Student: The target is an OmpA-like domain-containing protein from Pseudomonadota: MHLVTRRAALSLALSGLAAPILAACQSGLTPAQIALLKQQGFELTSNGWEFGLSSKVLFGTNEATLAAGQRESIGQLARALLSVDIHRLRVEGHTDDYGTPDYNMALSHRRAQAVADALAAAGIPAGDMQVVGMGMSAPVEDNRSSAGRRENRRVAIIVSNQQ

The starting binder is a nanobody: QVQLQESGGGLVQAGGSLRLSCAASGRTSSLLAMGWYRQAPGKEREFVATITREGTTFYADSVKGRFTISRDNAKNTVYLQMNSLKPEDTAVYYCAASAKGNIIAFTTSELQDYWGQGTQVTVSS

Predicted starting complex, target first:
């Protein structure tokens, strides 16, 4: 978890005693934007404000086609983000460690693209989104358990500090 | 832990109106959103409308402008006002509630924590 506080970064620029690390924590997002991200379940990580979406929820048994109703759900999220002028996003696809690395890179990219297409259909400009397949290279849990593999099978939406 | 009780369903002519109610009881302080889903025979359950504890509303595109969700916090009750009803609105309507804090959970049937038993709405032509 991040050790950075929202407020401490700006107060410590005094001579010789200031911790410059705090200045890195405060740029880019307004209090209203942060409040919405927290309300929507985004968490601050080393990658930014991140929200992970289970591949089972998004796709059901489909490989990369959104399950019924998910386009509407993602569209509602997009409208909430736009309501506070959040539109610069990174969409990352992730797999567990089953399958080949090349297969998982391609699958993860197709899944991220499906989510990005739904965000774009709801009004987020496609040019403001980076779409990346990560394959199995960035697990968030241990792939040795079925619970860990379920957590690793995800699409992450990451909000850029530069809006 | 939480019980959801729907009421207000019935038979109505096309173009008519109905108002559904859903009362929540039990440990309702954990609920962050309540809403409505519907299922027509032979079809998957689909999202209709959700309202959050803070009063933010979400609607399926098929019902925008015709349906209005509202809440009474003192009664832990949500309402669905359904106007300009069409035969394709015929379905069993289910109340659902979520204790999860993200919008995908508020509008995704698989992520709801509690369900009512459903109330039939039939719109005749």

Where do they meet?

Tutor: The site is largely helical, including target Q39, Q40, V57 and residues from Q70 to A80, with strand residues F51 and L53 alongside. The binder's CDR3 loop makes most of the contacts. Numbering is sequential along each chain, not by an antibody scheme. All structures and outcomes here are computed, not measured.

Student: What does F58→Y + A99→T do to the binder?

Tutor: F58 in CDR2 rests against target Q76, while A99 in CDR3 has no lasting contact. The pair is predicted to boost binding and becomes the baseline. Y58 still meets Q76, and T99 stays uninvolved. Hydrogen bonds appear from binder D61's backbone to target E72 and from binder T108 to target Q70. The fit may shift, but neither mutation can be credited alone.

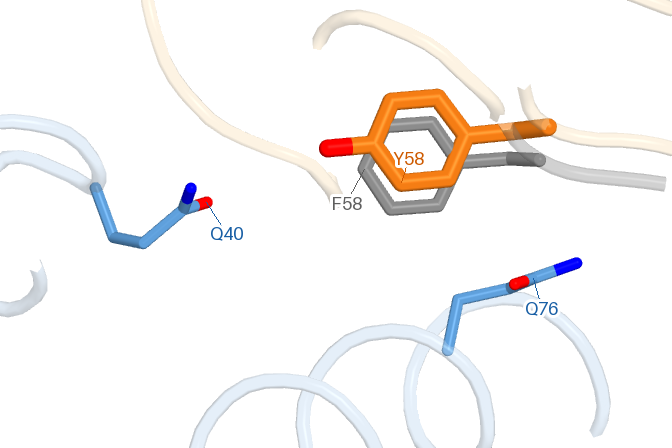
F58→Y near target Q40 and Q76, with the old side chain gray, the new one orange and target residues blue. Here and below, any dashes link polar atoms that lie close in one sampled model; the text follows the consensus of the predictions, so the two can differ.

Student: And I104→G?

Tutor: I104 in CDR3 nestles among target F51, L53, S73, I74 and L77. Computed binding goes down sharply, and no reliable pose emerges. Glycine probably leaves this mostly hydrophobic pocket empty.

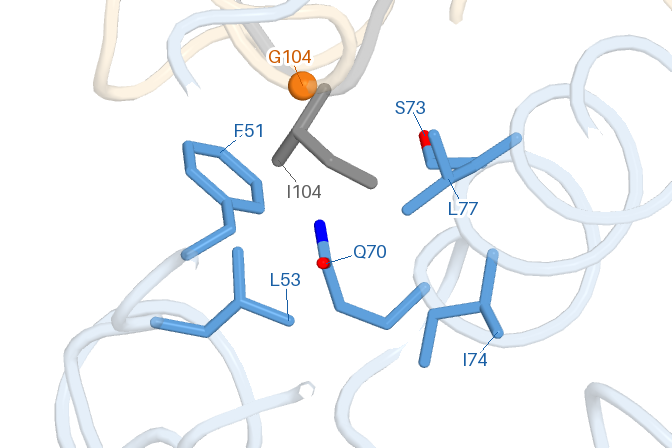
I104→G, overlaid on the earlier pose, among target F51, L53, I74 and L77.

Student: What about Y59→R + I103→A?

Tutor: The backbone of Y59 in CDR2 hydrogen-bonds to target Q76. I103 in CDR3 bonds through its backbone to target Q40 and lies against Q40, Q76 and L77. This variant is far inferior by the score, with no dependable placement. Losing isoleucine's bulk may matter, though the arginine could too.

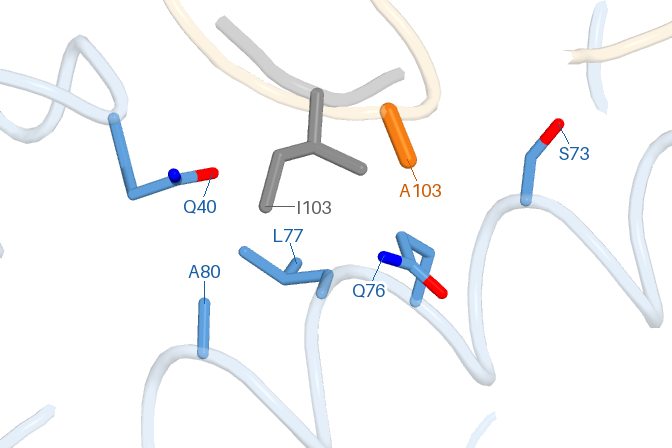
I103→A beside target Q40, Q76 and L77.

Student: How does N102→G fare?

Tutor: N102 in CDR3 leans on target Q40 and F51. The mutation is predicted to be beneficial and joins the baseline. G102 forms a backbone-to-backbone hydrogen bond with target Q39, although binder I103 loses target L77 and binder T107 loses its backbone bond to target S73. Glycine's flexibility may let the loop settle differently.

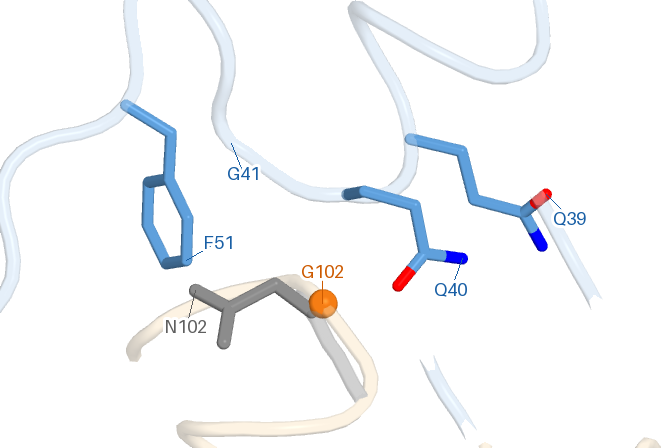
N102→G beside target Q39, Q40 and F51.

Student: What happens with G102→N + I103→V?

Tutor: G102 has that bond to target Q39, and I103 touches target Q40 and Q76. The pair is predicted to diminish binding greatly. N102 trades the Q39 bond for its former contacts, while V103 keeps the backbone bond to Q40 but packs against Q76 and L77. Undoing the glycine probably costs something, and the shorter valine may add to that.

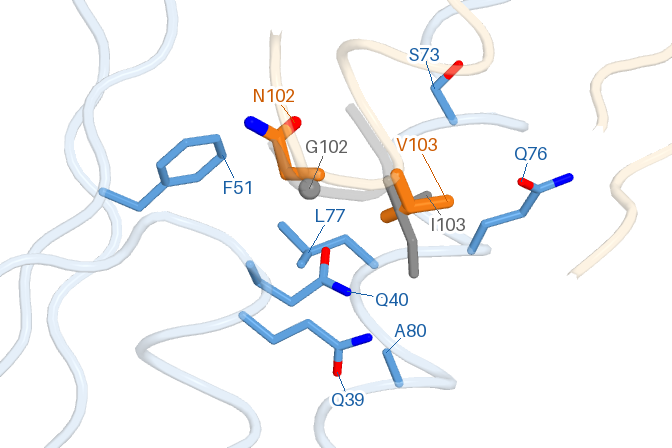
G102→N + I103→V with target Q39, Q40, F51, Q76 and L77.

Student: And G102→A, at the residue bonded to target Q39?

Tutor: Computed binding goes down steeply, leaving the pose uncertain. Size alone is an unlikely cause, since the larger asparagine can dock. Perhaps the loop needs a backbone shape that glycine, and to a degree asparagine, adopts more readily than alanine.

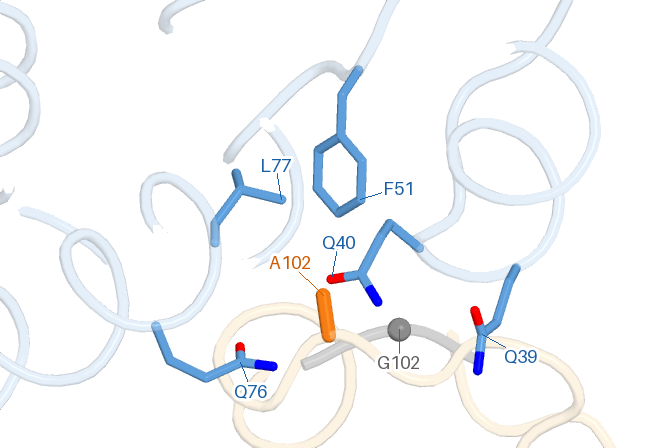
G102→A near target Q39, Q40 and F51.

Student: What does T107→S do?

Tutor: T107 in CDR3 hydrogen-bonds to target S73. Serine is inferior by the score, so threonine stays. The bond survives, and binder Y58 even gains one to target Q40, so the contacts don't explain the decline. Threonine's methyl group may steady the loop.

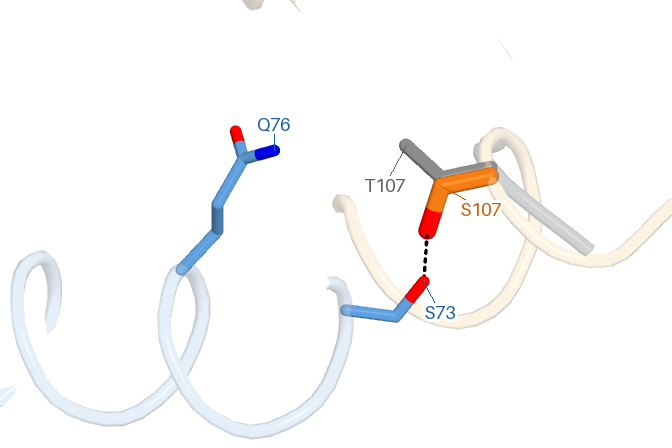
T107→S beside target S73 and Q76.

Student: How about E110→L?

Tutor: E110 in CDR3 only grazes target V57. The mutation is predicted to be strongly deleterious, and the binder has no convincing placement. So slight a contact hardly accounts for this, though glutamate's charge might complement nearby target K56.

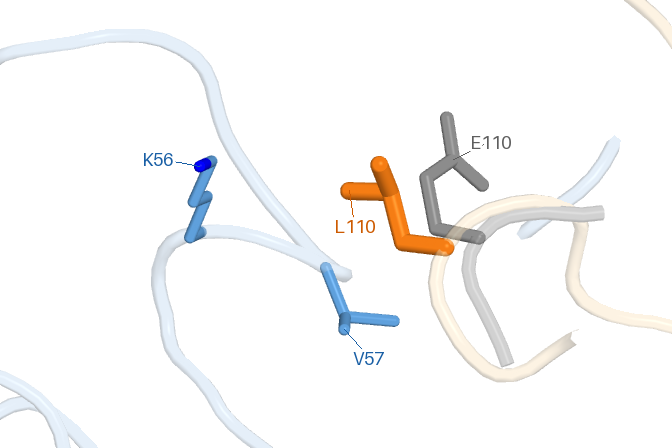
E110→L near target K56 and V57.

Student: And Y58→G + Y59→R in CDR2?

Tutor: Y58 brushes target Q76, and Y59's backbone bonds to it. The variant is far inferior by the score and lacks a trustworthy pose. The aromatic rings may support the binder's local structure. Both variants containing Y59→R fare badly, but neither isolates it.

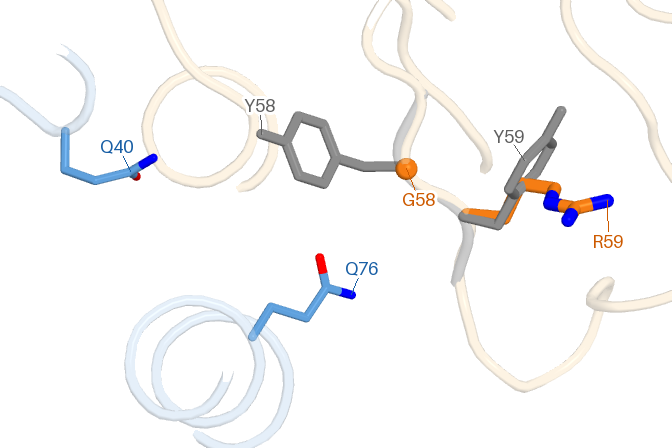
Y58→G + Y59→R, overlaid on the earlier pose, near target Q40 and Q76.

Student: What comes of I104→L + T107→S?

Tutor: I104 occupies the hydrophobic pocket, and T107 bonds to target S73. Computed binding goes down a long way. Both new residues keep those contacts, but binder T108 loses its bond to target Q70. Since T107→S alone costs less, leucine probably adds a penalty, perhaps because its branching fits less well.

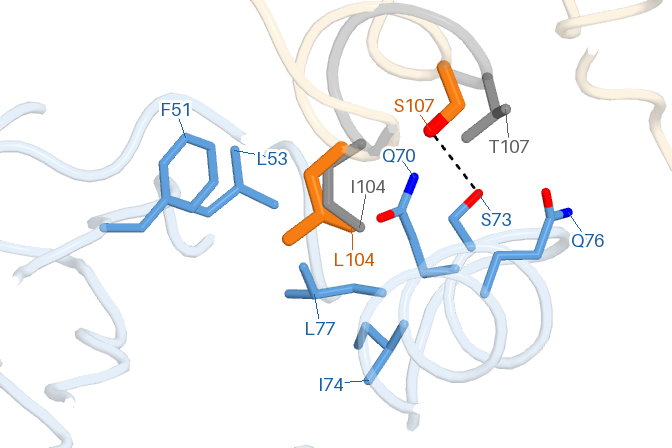
I104→L + T107→S with target F51, L53, Q70, S73 and L77.

Student: What about I103→R?

Tutor: I103 sits against target Q40 and Q76. Arginine is predicted to diminish binding severely, with no reliable docking. A long, charged side chain may be hard to accommodate between those glutamines.

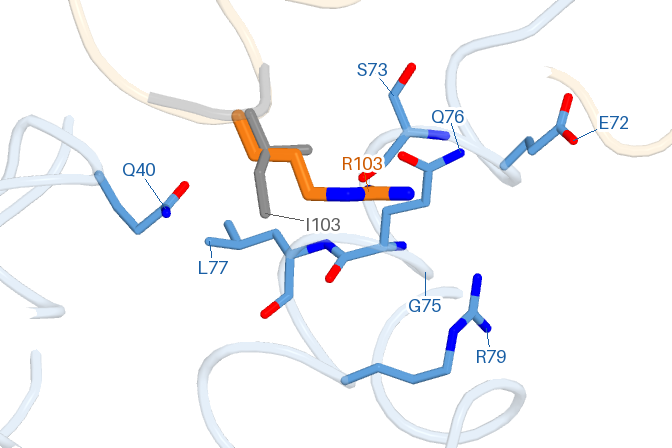
I103→R, overlaid on the earlier pose, near target Q40, Q76 and R79.

Student: And I104→P + L111→S?

Tutor: I104 fills the pocket, while L111 in CDR3 rests on target V57. Together the mutations are predicted to be highly deleterious, and the pose is unresolved. Proline could distort the loop and serine could forfeit a hydrophobic contact, but their shares can't be separated.

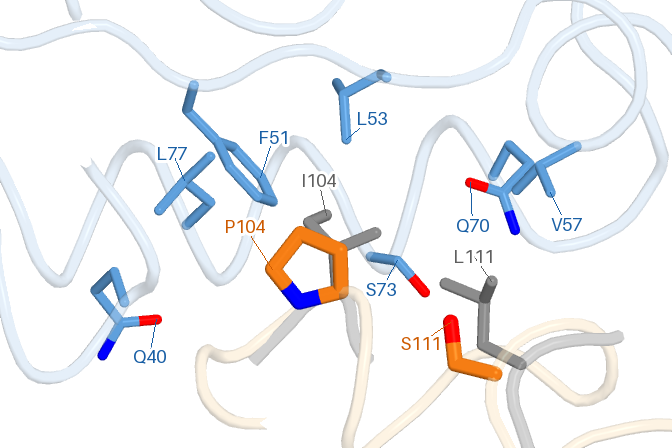
I104→P + L111→S, overlaid on the earlier pose, with target F51, L53, V57 and L77.

Student: How does I103→H compare, at the position touching target Q40 and Q76?

Tutor: By the score it is far inferior to the baseline, with no credible pose. Taken with the other substitutions here, this suggests a preference for isoleucine's size and nonpolar shape, even against polar neighbours.

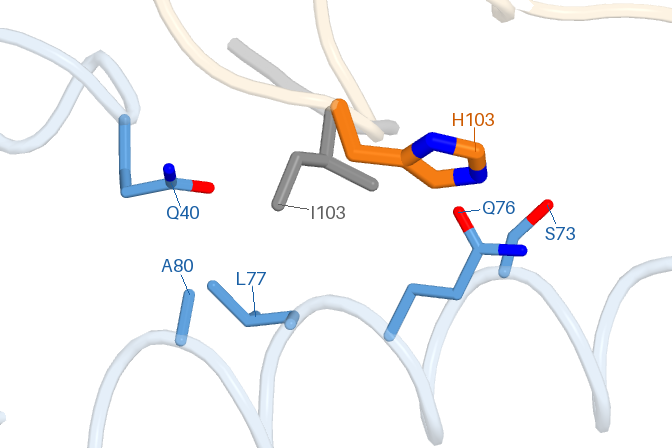
I103→H beside target Q40, Q76 and L77.

Student: What does G101→T do?

Tutor: G101 in CDR3 only skims target Q39, Q40 and G41. Computed binding goes up, and the baseline takes on this mutation. T101 hydrogen-bonds to the backbone of target Q39, so its hydroxyl probably adds an anchor that glycine cannot offer.

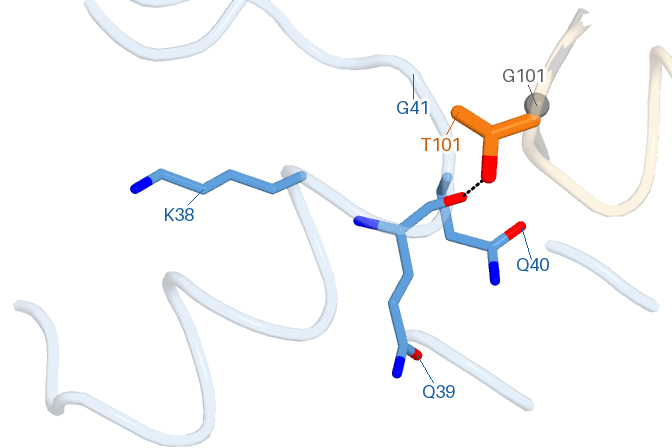
G101→T beside target K38, Q39, Q40 and G41.

Student: How does G102→R + T108→A fare?

Tutor: G102 bonds to target Q39's backbone, and T108 in CDR3 bonds to target Q70. The pair is predicted to diminish binding greatly, with no dependable pose. Arginine may disrupt the loop's shape, and alanine lacks the bonding hydroxyl, so either could be responsible.

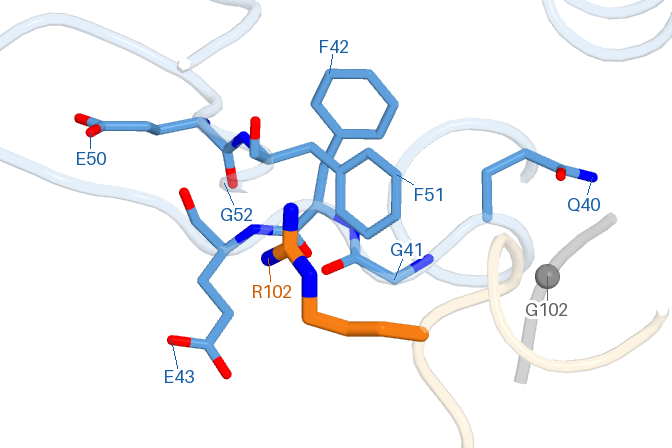
G102→R, overlaid on the earlier pose, near target Q40, G41 and F51.

Student: And L111→Y?

Tutor: L111 contacts target V57. The mutation is predicted to be roughly neutral, so the baseline keeps leucine. Tyrosine also meets V57, and binder E110 now packs there too. The position seems to have room for a ring without profiting from it.

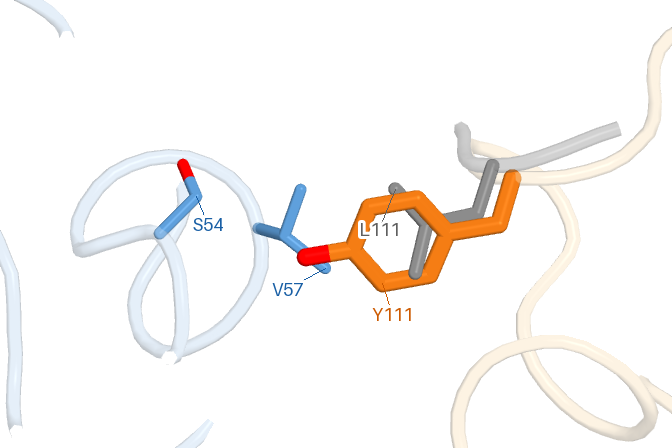
L111→Y beside target S54 and V57.

Student: Which design is best overall?

Tutor: The one carrying F58→Y + A99→T + G101→T + N102→G, far superior to the start by the score and with a confidently predicted interface: QVQLQESGGGLVQAGGSLRLSCAASGRTSSLLAMGWYRQAPGKEREFVATITREGTTYYADSVKGRFTISRDNAKNTVYLQMNSLKPEDTAVYYCAASTKTGIIAFTTSELQDYWGQGTQVTVSS

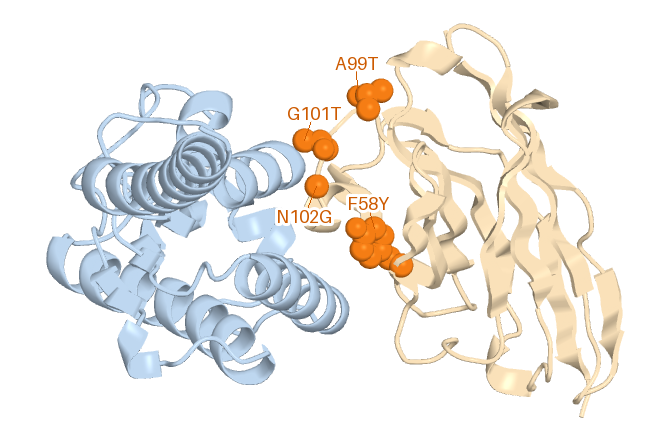
The final complex, with the target pale blue, the binder pale orange and side chains that differ from the start as orange spheres.

Student: What does this target want from a binder?

Tutor: The predictions favor isoleucine at binder 104, in the pocket lined by target F51, L53, I74 and L77, and at 103, against target Q40 and Q76. Hydrogen bonds flank this core: binder T101 and G102 reach target Q39's backbone, while binder T107 and T108 reach target S73 and Q70. Binder 111 accepts leucine or tyrosine against target V57. The predictions also favor keeping binder E110 and the CDR2 tyrosines, and avoiding a side chain at 102, serine at 107, or replacements for either isoleucine.